# Side-chain replacements in a nanobody against a Floccifex DUF1292 protein

The target is a DUF1292 domain-containing protein from Floccifex.

Target sequence: MSSVQIDTYTIIDGTGKPIEVALMDVFEKDGIQYASVSEIIEDEIQDDLYIYRCQNEGMDMTFEEIKSDEEFNEVVKYYMSFYGFD

Starting nanobody, numbered sequentially along the chain: QVQLQESGGGLVQAGGSLRLSCTASGRTISSFTMGWFRQAPGKDREFVAAIGGRGGRTDNAGSVKGRFTISRDNAKNTVYLQMNSLKPEDTAVYYCAATIVRVPTSEDVYPYWGQGTQVTVSS

The predicted pose of the binder on its target:
Amino acid sequence: MSSVQIDTYTIIDGTGKPIEVALMDVFEKDGIQYASVSEIIEDEIQDDLYIYRCQNEGMDMTFEEIKSDEEFNEVVKYYMSFYGFD
Amino acid sequence: QVQLQESGGGLVQAGGSLRLSCTASGRTISSFTMGWFRQAPGKDREFVAAIGGRGGRTDNAGSVKGRFTISRDNAKNTVYLQMNSLKPEDTAVYYCAATIVRVPTSEDVYPYWGQGTQVTVSS
Repeated sequence: MSSVQIDTYTIIDGTGKPIEVALMDVFEKDGIQYASVSEIIEDEIQDDLYIYRCQNEGMDMTFEEIKSDEEFNEVVKYYMSFYGFD
Repeated sequence: QVQLQESGGGLVQAGGSLRLSCTASGRTISSFTMGWFRQAPGKDREFVAAIGGRGGRTDNAGSVKGRFTISRDNAKNTVYLQMNSLKPEDTAVYYCAATIVRVPTSEDVYPYWGQGTQVTVSS
């Protein structure tokens, strides 16, 4: 059995609350890097995804909310085009 | 791309029941968050219910809690809205929507929508 390390981060949600997230995917669209993350509650990764802009900082990563509704919808649509293919 | 098509709408008397269906084509929807929204004449479109893809977690708007149930049949690539104890204020066009992100009450996070199906509840 392989040991897979899931990268975890603490980020500030839209209400100002710190939340713990697992990094689920990193992808690029139009030269901008994005991450999909899932919240971790009581050591369990939740089902729902959040999408943020992200930026590598050395060996770490920072996250920024996508503020434009148009950008958010385009990014979600793009990610859906390759996410979940069985 | 995913295409969504609602069906099952119609005229029903108050207190009655209807089941709406939303069948997807172009892609399987088993991993997607599926939602139902509705829009009455002259009003903003509002959230009704949503079901998550991976865990099957559901959310309902307070106004329909206990009366409407969202469910999915991944083998048929279909999501359902069972509507019981219907009231005249439930009269609206009902829309199916799909996303991959957190199950939210905001229509802004759903990039894919069906054309809608009319539900009319007579008194």

Every structure and every statement about binding here comes from computation rather than experiment.

## Y110H

With Y110H, the nanobody is predicted to bind more loosely than the starting sequence. A smaller, more polar ring replaces tyrosine in CDR3, the third binding loop. Neither molecule has a reliably modelled position on the target, so contacts cannot explain the difference.

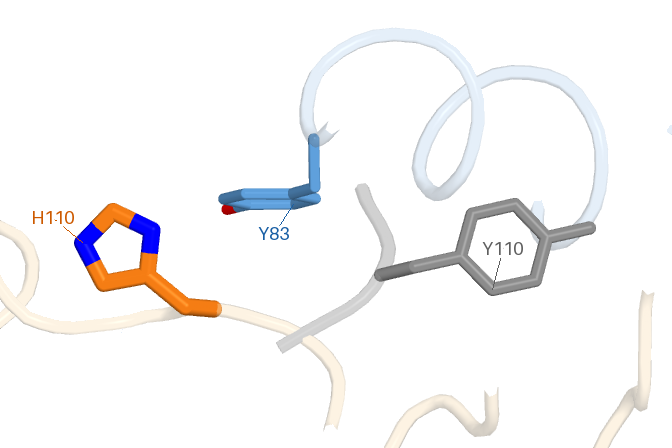
Y110H near target Tyr83, with the old binder overlaid on the new pose; in close-ups, old side chains are gray, new ones orange and target residues blue. The close-ups each come from a single predicted structure, whose polar contacts are dashed; the description keeps to bonds found in a majority of the models.

## S31G/P111N

The effect of S31G/P111N is a looser predicted hold. Glycine in CDR1 and the loss of proline in CDR3 could both make the loops more flexible, but the mutant also lacks a dependable pose in which to examine this. The starting sequence remains the parent sequence.

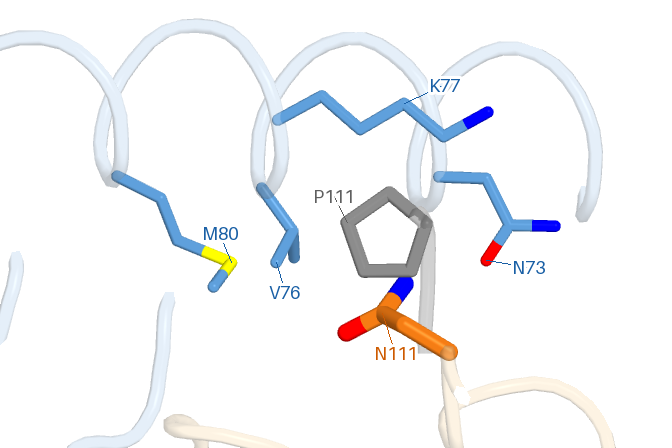
P111N with target Asn73, Val76, Lys77 and Met80.

## V109Y/Y112Q

Predicted affinity after V109Y/Y112Q stands below that of the parent sequence. CDR3 gains an aromatic ring at one position and loses one at another. Its placement is still uncertain, and neither replacement can be singled out.

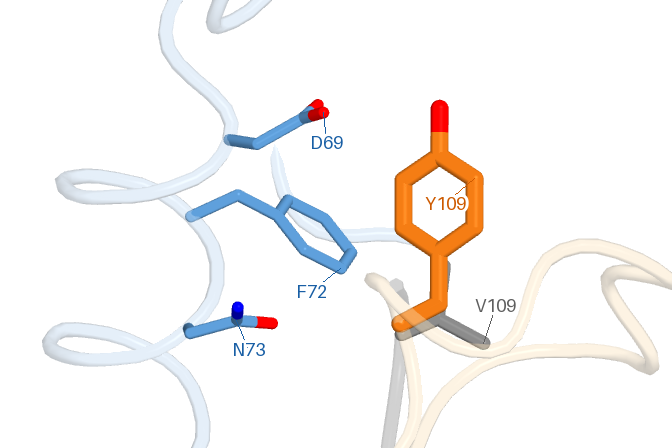
V109Y with target Asp69, Phe72 and Asn73.

## D108H/Y112F

Mutant D108H/Y112F shows a gain in computed affinity, and a well-defined complex appears. In CDR3, His108 rests against target Asp69, and its backbone hydrogen-bonds to target Asn73. Binder Phe112 lies against the target's Lys77, Met80, Phe85 and Asp86.

Removing a negative charge beside Asp69 plausibly relieves repulsion, while removing a hydroxyl may suit the largely nonpolar surface of Met80 and Phe85. This mutant cannot apportion the credit. Both replacements enter the parent sequence.

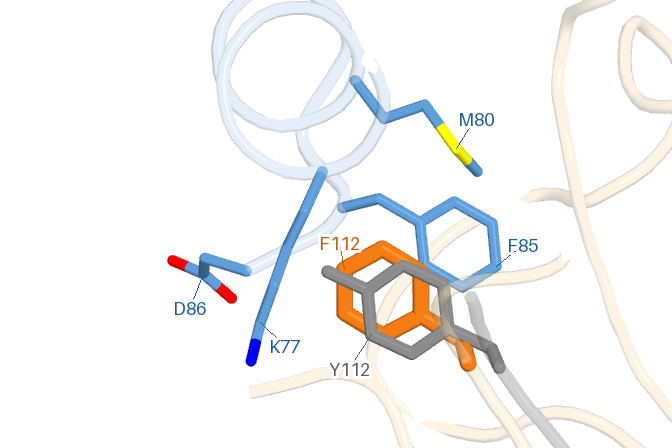
Y112F with target Lys77, Met80, Phe85 and Asp86.

## I100Y/R102Y

With I100Y/R102Y, the nanobody is predicted to bind far more loosely. In the parent's CDR3, Ile100 nestles among target Leu49, Tyr79, Met80 and Tyr83. Arg102 touches target Asp48, hydrogen-bonds to Tyr50 and pairs its backbone with that of Leu49. The mutant has no reliable pose. Tyrosine may be too bulky for the isoleucine's site, although the two replacements are not separated here.

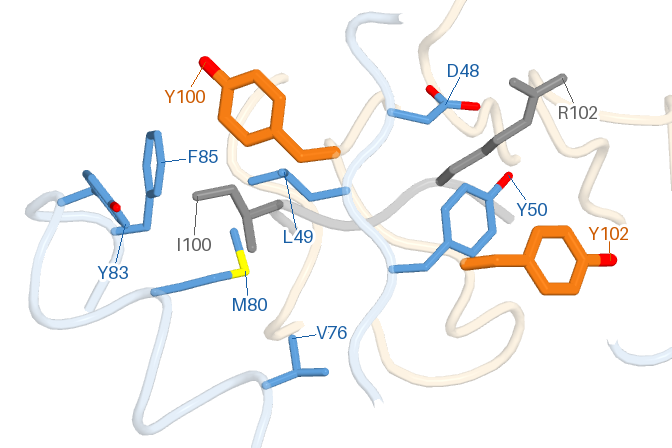
I100Y/R102Y with target Asp48, Leu49, Tyr50, Met80 and Tyr83.

## I100L

I100L loosens the modelled hold and leaves the complex ill-defined. Leucine matches isoleucine in size and hydrophobicity but branches one carbon farther from the backbone. The hollow formed by target Leu49, Tyr79, Met80 and Tyr83 therefore seems to select for shape as well as nonpolar character.

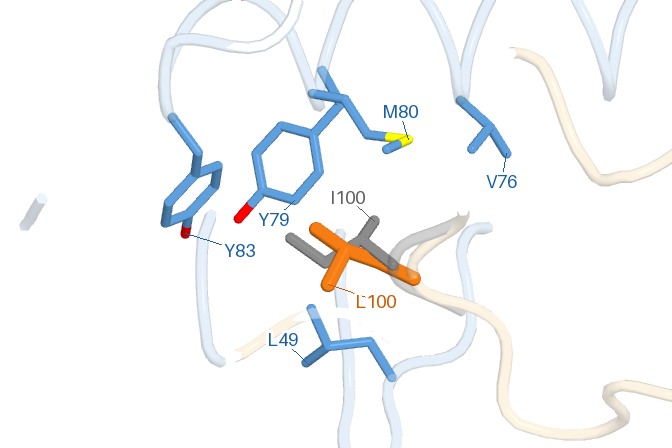
I100L overlaid on the parent's pose, with target Leu49, Tyr79, Met80 and Tyr83.

## F112S

Predicted affinity after F112S falls below that of the parent sequence, and the pose becomes uncertain. The binder's phenyl ring spans target Lys77, Met80, Phe85 and Asp86. Serine is small and polar, and presumably leaves much of that surface uncovered.

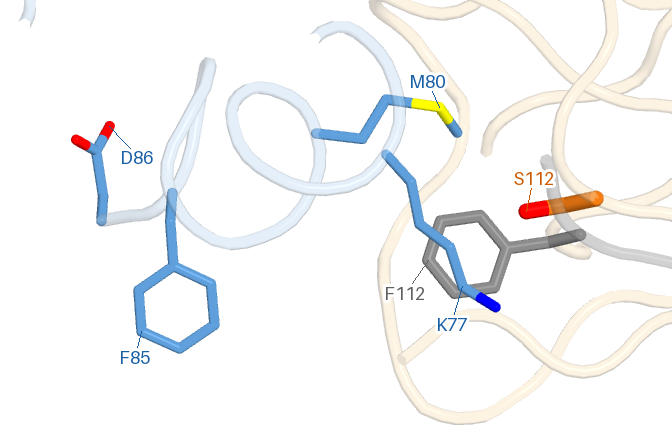
F112S with target Lys77, Met80, Phe85 and Asp86.

## F112R

Mutant F112R suffers a large loss in computed affinity, with no convincing placement on the target. Arginine could in principle pair with target Asp86, but it would also bring positive charge near Lys77 and the nonpolar Met80 and Phe85. Length alone appears to be no substitute for the ring.

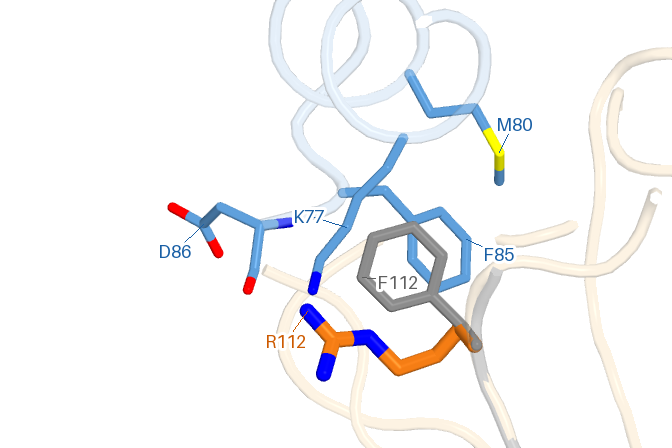
F112R overlaid on the parent's pose, with target Lys77, Met80, Phe85 and Asp86.

## F32Y/R102N

With F32Y/R102N, binding is predicted to be much looser. The parent's Phe32, in CDR1, sits against target Met80, Tyr83 and Phe85, where an added hydroxyl could be hard to accommodate. Asparagine at binder position 102 lacks arginine's reach along target Asp48 and Tyr50. Either replacement could be responsible, and the mutant offers no trustworthy pose to decide between them.

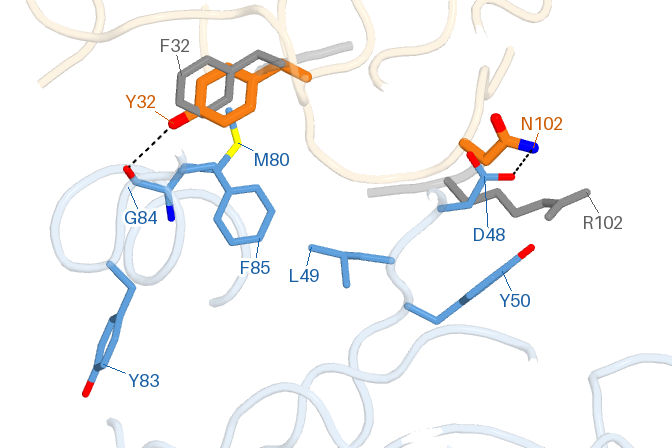
F32Y/R102N with target Asp48, Leu49, Tyr50, Met80, Tyr83 and Phe85.

## Y110H in the D108H/Y112F background

In this background, Y110H greatly loosens the predicted hold, and the defined pose disappears. Binder Tyr110 only grazes target Asn73, so direct contacts do not account for the result. Since the replacement is unfavorable in both backgrounds, the tyrosine may help support the shape of CDR3.

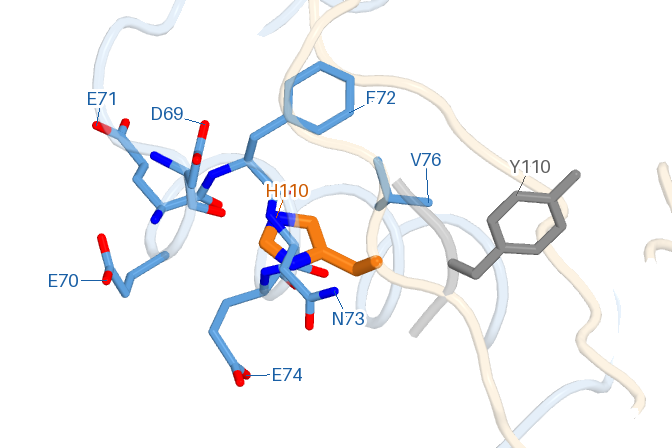
Y110H overlaid on the parent's pose, with target residues Asp69 to Glu74 and Val76.

## R27H

Predicted affinity after R27H stands far above that of the parent sequence. Arg27, in CDR1, touches target Gly84 and hydrogen-bonds to its backbone. His27 bonds instead to the backbone of target Tyr83 and lies against both Gly84 and Phe85. Elsewhere, the binder's framework residue Val2 gains contact with target Asp86, while binder Arg102 loses its hydrogen bond to target Tyr50.

A compact ring that can both pack and hydrogen-bond appears to fit this end of the target helix better than a long, flexible chain. His27 is carried forward.

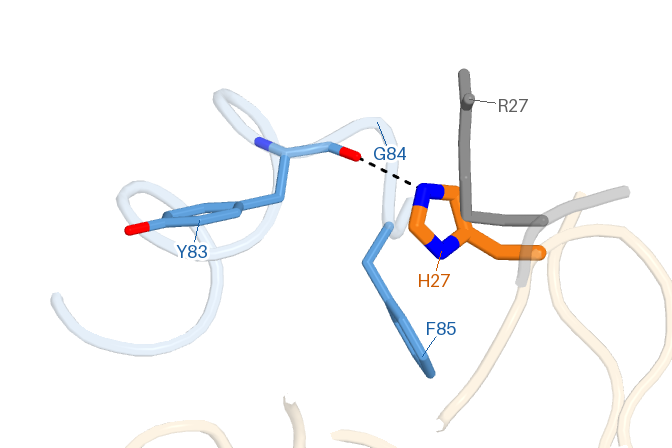
R27H with target Tyr83, Gly84 and Phe85.

## F32E/G53Y

Mutant F32E/G53Y shows a large loss in computed affinity. Where binder Phe32 meets target Met80, Tyr83 and Phe85, glutamate reaches only Phe85. In CDR2, Tyr53 adds a contact with target Asp47, whereas glycine has no consistent partner. Trading a well-packed ring for a charge is the likelier cause, though the replacements are not tested apart.

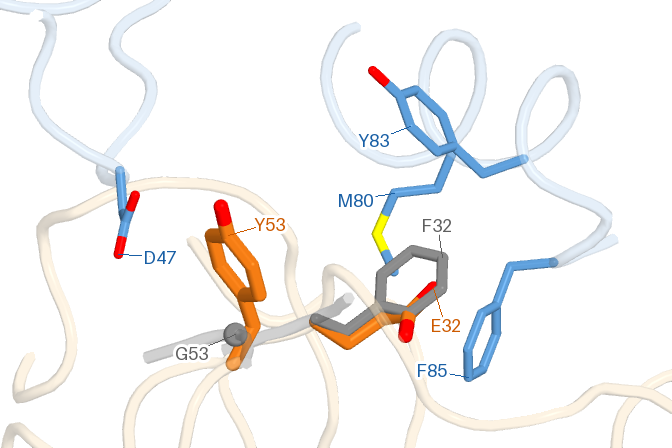
F32E/G53Y with target Asp47, Met80, Tyr83 and Phe85.

## H108E

With H108E, the nanobody is predicted to bind more loosely. Glutamate keeps the contact with target Asp69 and the backbone hydrogen bond to Asn73, but loses the contact that His108 makes with target Phe72 in the present parent. It also places a negative charge close to Asp69. Repulsion is a reasonable inference, and would apply to the binder's original Asp108 too.

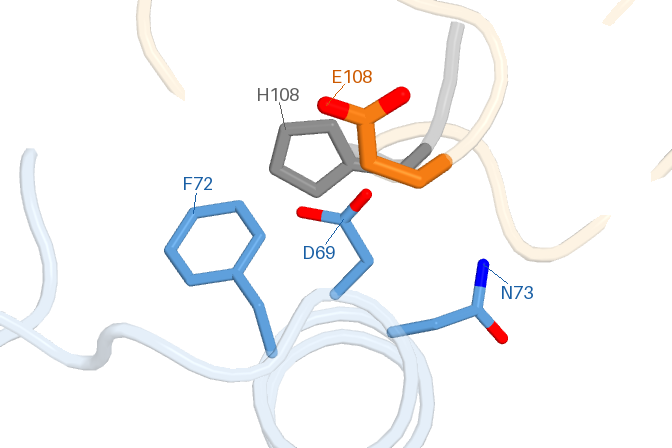
H108E with target Asp69, Phe72 and Asn73.

## H27Y/P111I

H27Y/P111I makes the modelled hold much looser, and no dependable complex forms. Tyrosine is longer than His27 and may be unable to reproduce its bond to the target's Tyr83 backbone. Binder Pro111 fits against target Val76, Lys77 and Met80 while restraining CDR3; isoleucine keeps the nonpolar character but lacks the ring. Their separate effects are unknown.

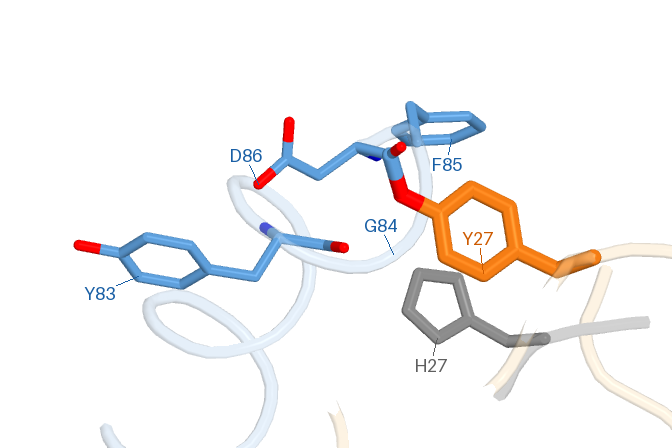
H27Y with target Tyr83, Gly84, Phe85 and Asp86.

## T99R

Predicted affinity after T99R lies far below that of the parent sequence, and the pose is unresolved. Thr99, in CDR3, only brushes target Val76 and Met80, so there is little contact to lose. More probably, a long, charged side chain cannot be accommodated beside these nonpolar residues.

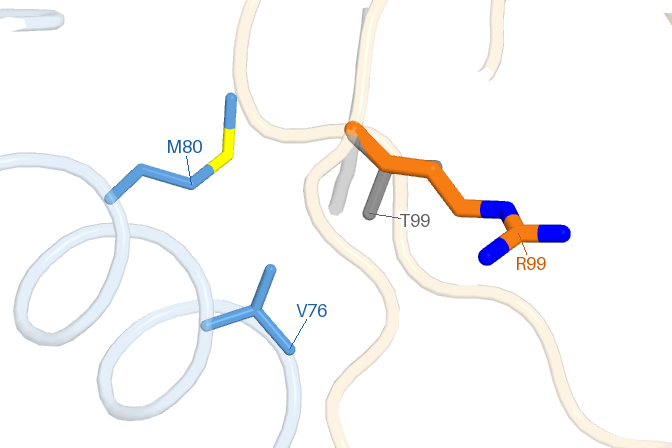
T99R overlaid on the parent's pose, with target Val76 and Met80.

## F112Y

Mutant F112Y, which restores the starting residue, shows a large loss in computed affinity. Tyrosine still touches target Lys77, Met80 and Phe85, and even adds a hydrogen bond to the Phe85 backbone. However, it loses contact with Asp86. Binder Val2 also parts from target Asp86, and binder Arg102 from target Tyr50.

Accommodating the hydroxyl seems to disturb the wider interface, at a cost that the new bond does not repay. This single replacement isolates the preference for phenylalanine.

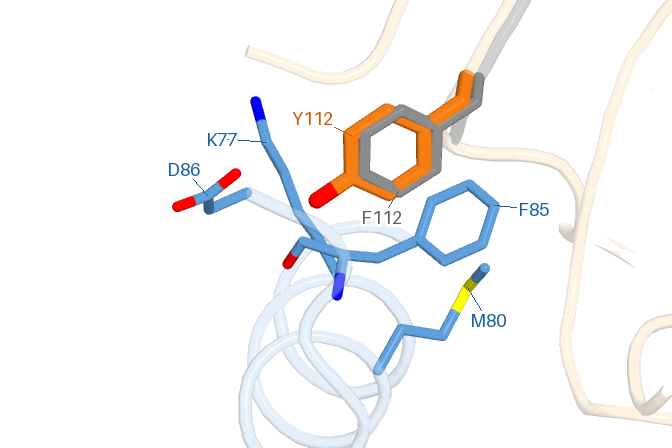
F112Y with target Lys77, Met80, Phe85 and Asp86.

## A98F/F112Y

With A98F/F112Y, the nanobody is predicted to bind far more loosely than the parent sequence. Binder Ala98, at the base of CDR3, already touches target Phe85, so a phenyl ring may crowd it. Unlike F112Y alone, this mutant has no reliable pose, which fits that reading, but F112Y is sufficient for a large predicted loss.

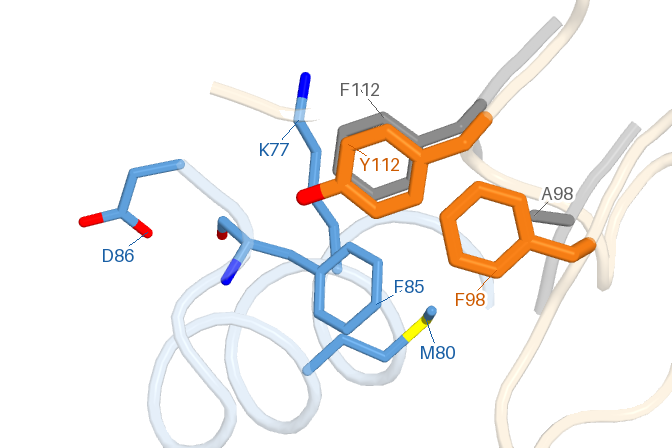
A98F/F112Y with target Lys77, Met80, Phe85 and Asp86.

## R102Y

R102Y tightens the predicted hold. In the present parent, Arg102 forms a salt bridge with target Asp48 and touches Tyr50. Tyrosine gives up both, but still rests against Asp48 and keeps the backbone hydrogen bond with target Leu49. The neighboring binder residue, Val103, now contacts Tyr50.

The positive charge is thus dispensable, and the ring may let the loop settle better against the target strand. The result also points to I100Y as the problem in I100Y/R102Y, although that mutant has a different parent. Tyr102 is kept.

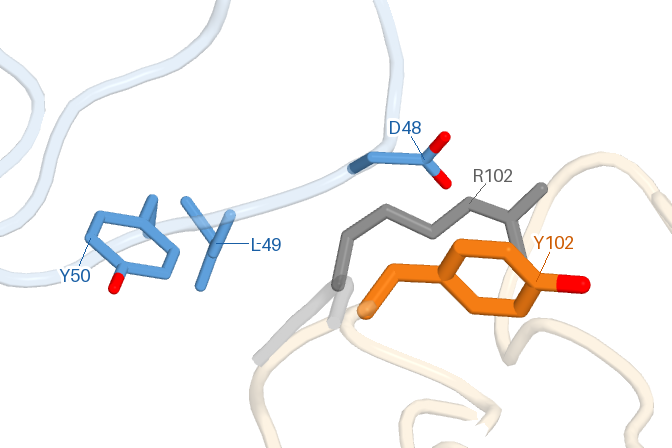
R102Y with target Asp48, Leu49 and Tyr50.

## The resulting nanobody

The best design is R27H/R102Y/D108H/Y112F. It has a well-defined modelled interface and is predicted to bind far more tightly than the starting nanobody.

Final sequence: QVQLQESGGGLVQAGGSLRLSCTASGHTISSFTMGWFRQAPGKDREFVAAIGGRGGRTDNAGSVKGRFTISRDNAKNTVYLQMNSLKPEDTAVYYCAATIVYVPTSEHVYPFWGQGTQVTVSS

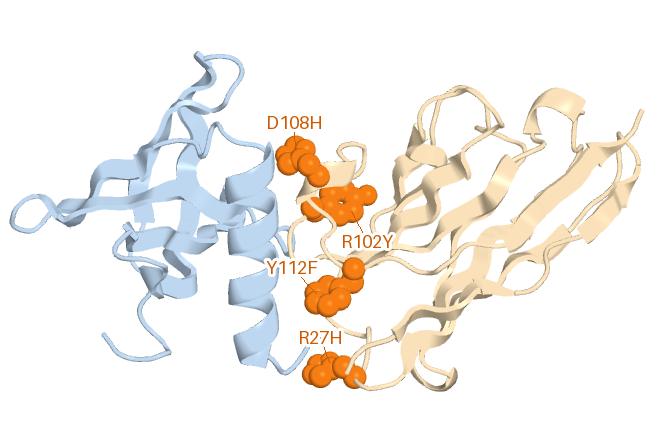
The final complex, with the target pale blue, the binder pale orange and side chains that differ from the start as orange spheres.

## What the predictions favor

The predictions favor closely fitted nonpolar side chains over the target's helix and the adjoining Leu49 and Phe85. Binder Ile100 occupies the hollow beside Leu49, Tyr79, Met80 and Tyr83, while binder Phe32 and Phe112 both meet Met80 and Phe85. The binder's Ala98, Val101, Val109 and Pro111 extend this surface, although none is tested alone.

Around that core, the models favor histidine at binder position 27, bonding to the target's Tyr83 backbone, and histidine over an acidic residue at 108, beside target Asp69. At 102 they prefer tyrosine to arginine, with the backbone paired to target Leu49. CDR2 completes the interface through untested contacts: Arg54 and Gly55 meet target Asp47, and Arg57 forms a salt bridge with target Asp48.

The replacements to avoid, by these predictions, are a change of branching at binder position 100, a hydroxyl or charge at 112, a negative charge at 108 and arginine at 99. Tyr110 is best retained despite its scant contact, and paired replacements suggest caution with polar groups at 32 and bulk at 98 or 100. On this target, fit appears to matter more than an extra hydrogen bond or salt bridge.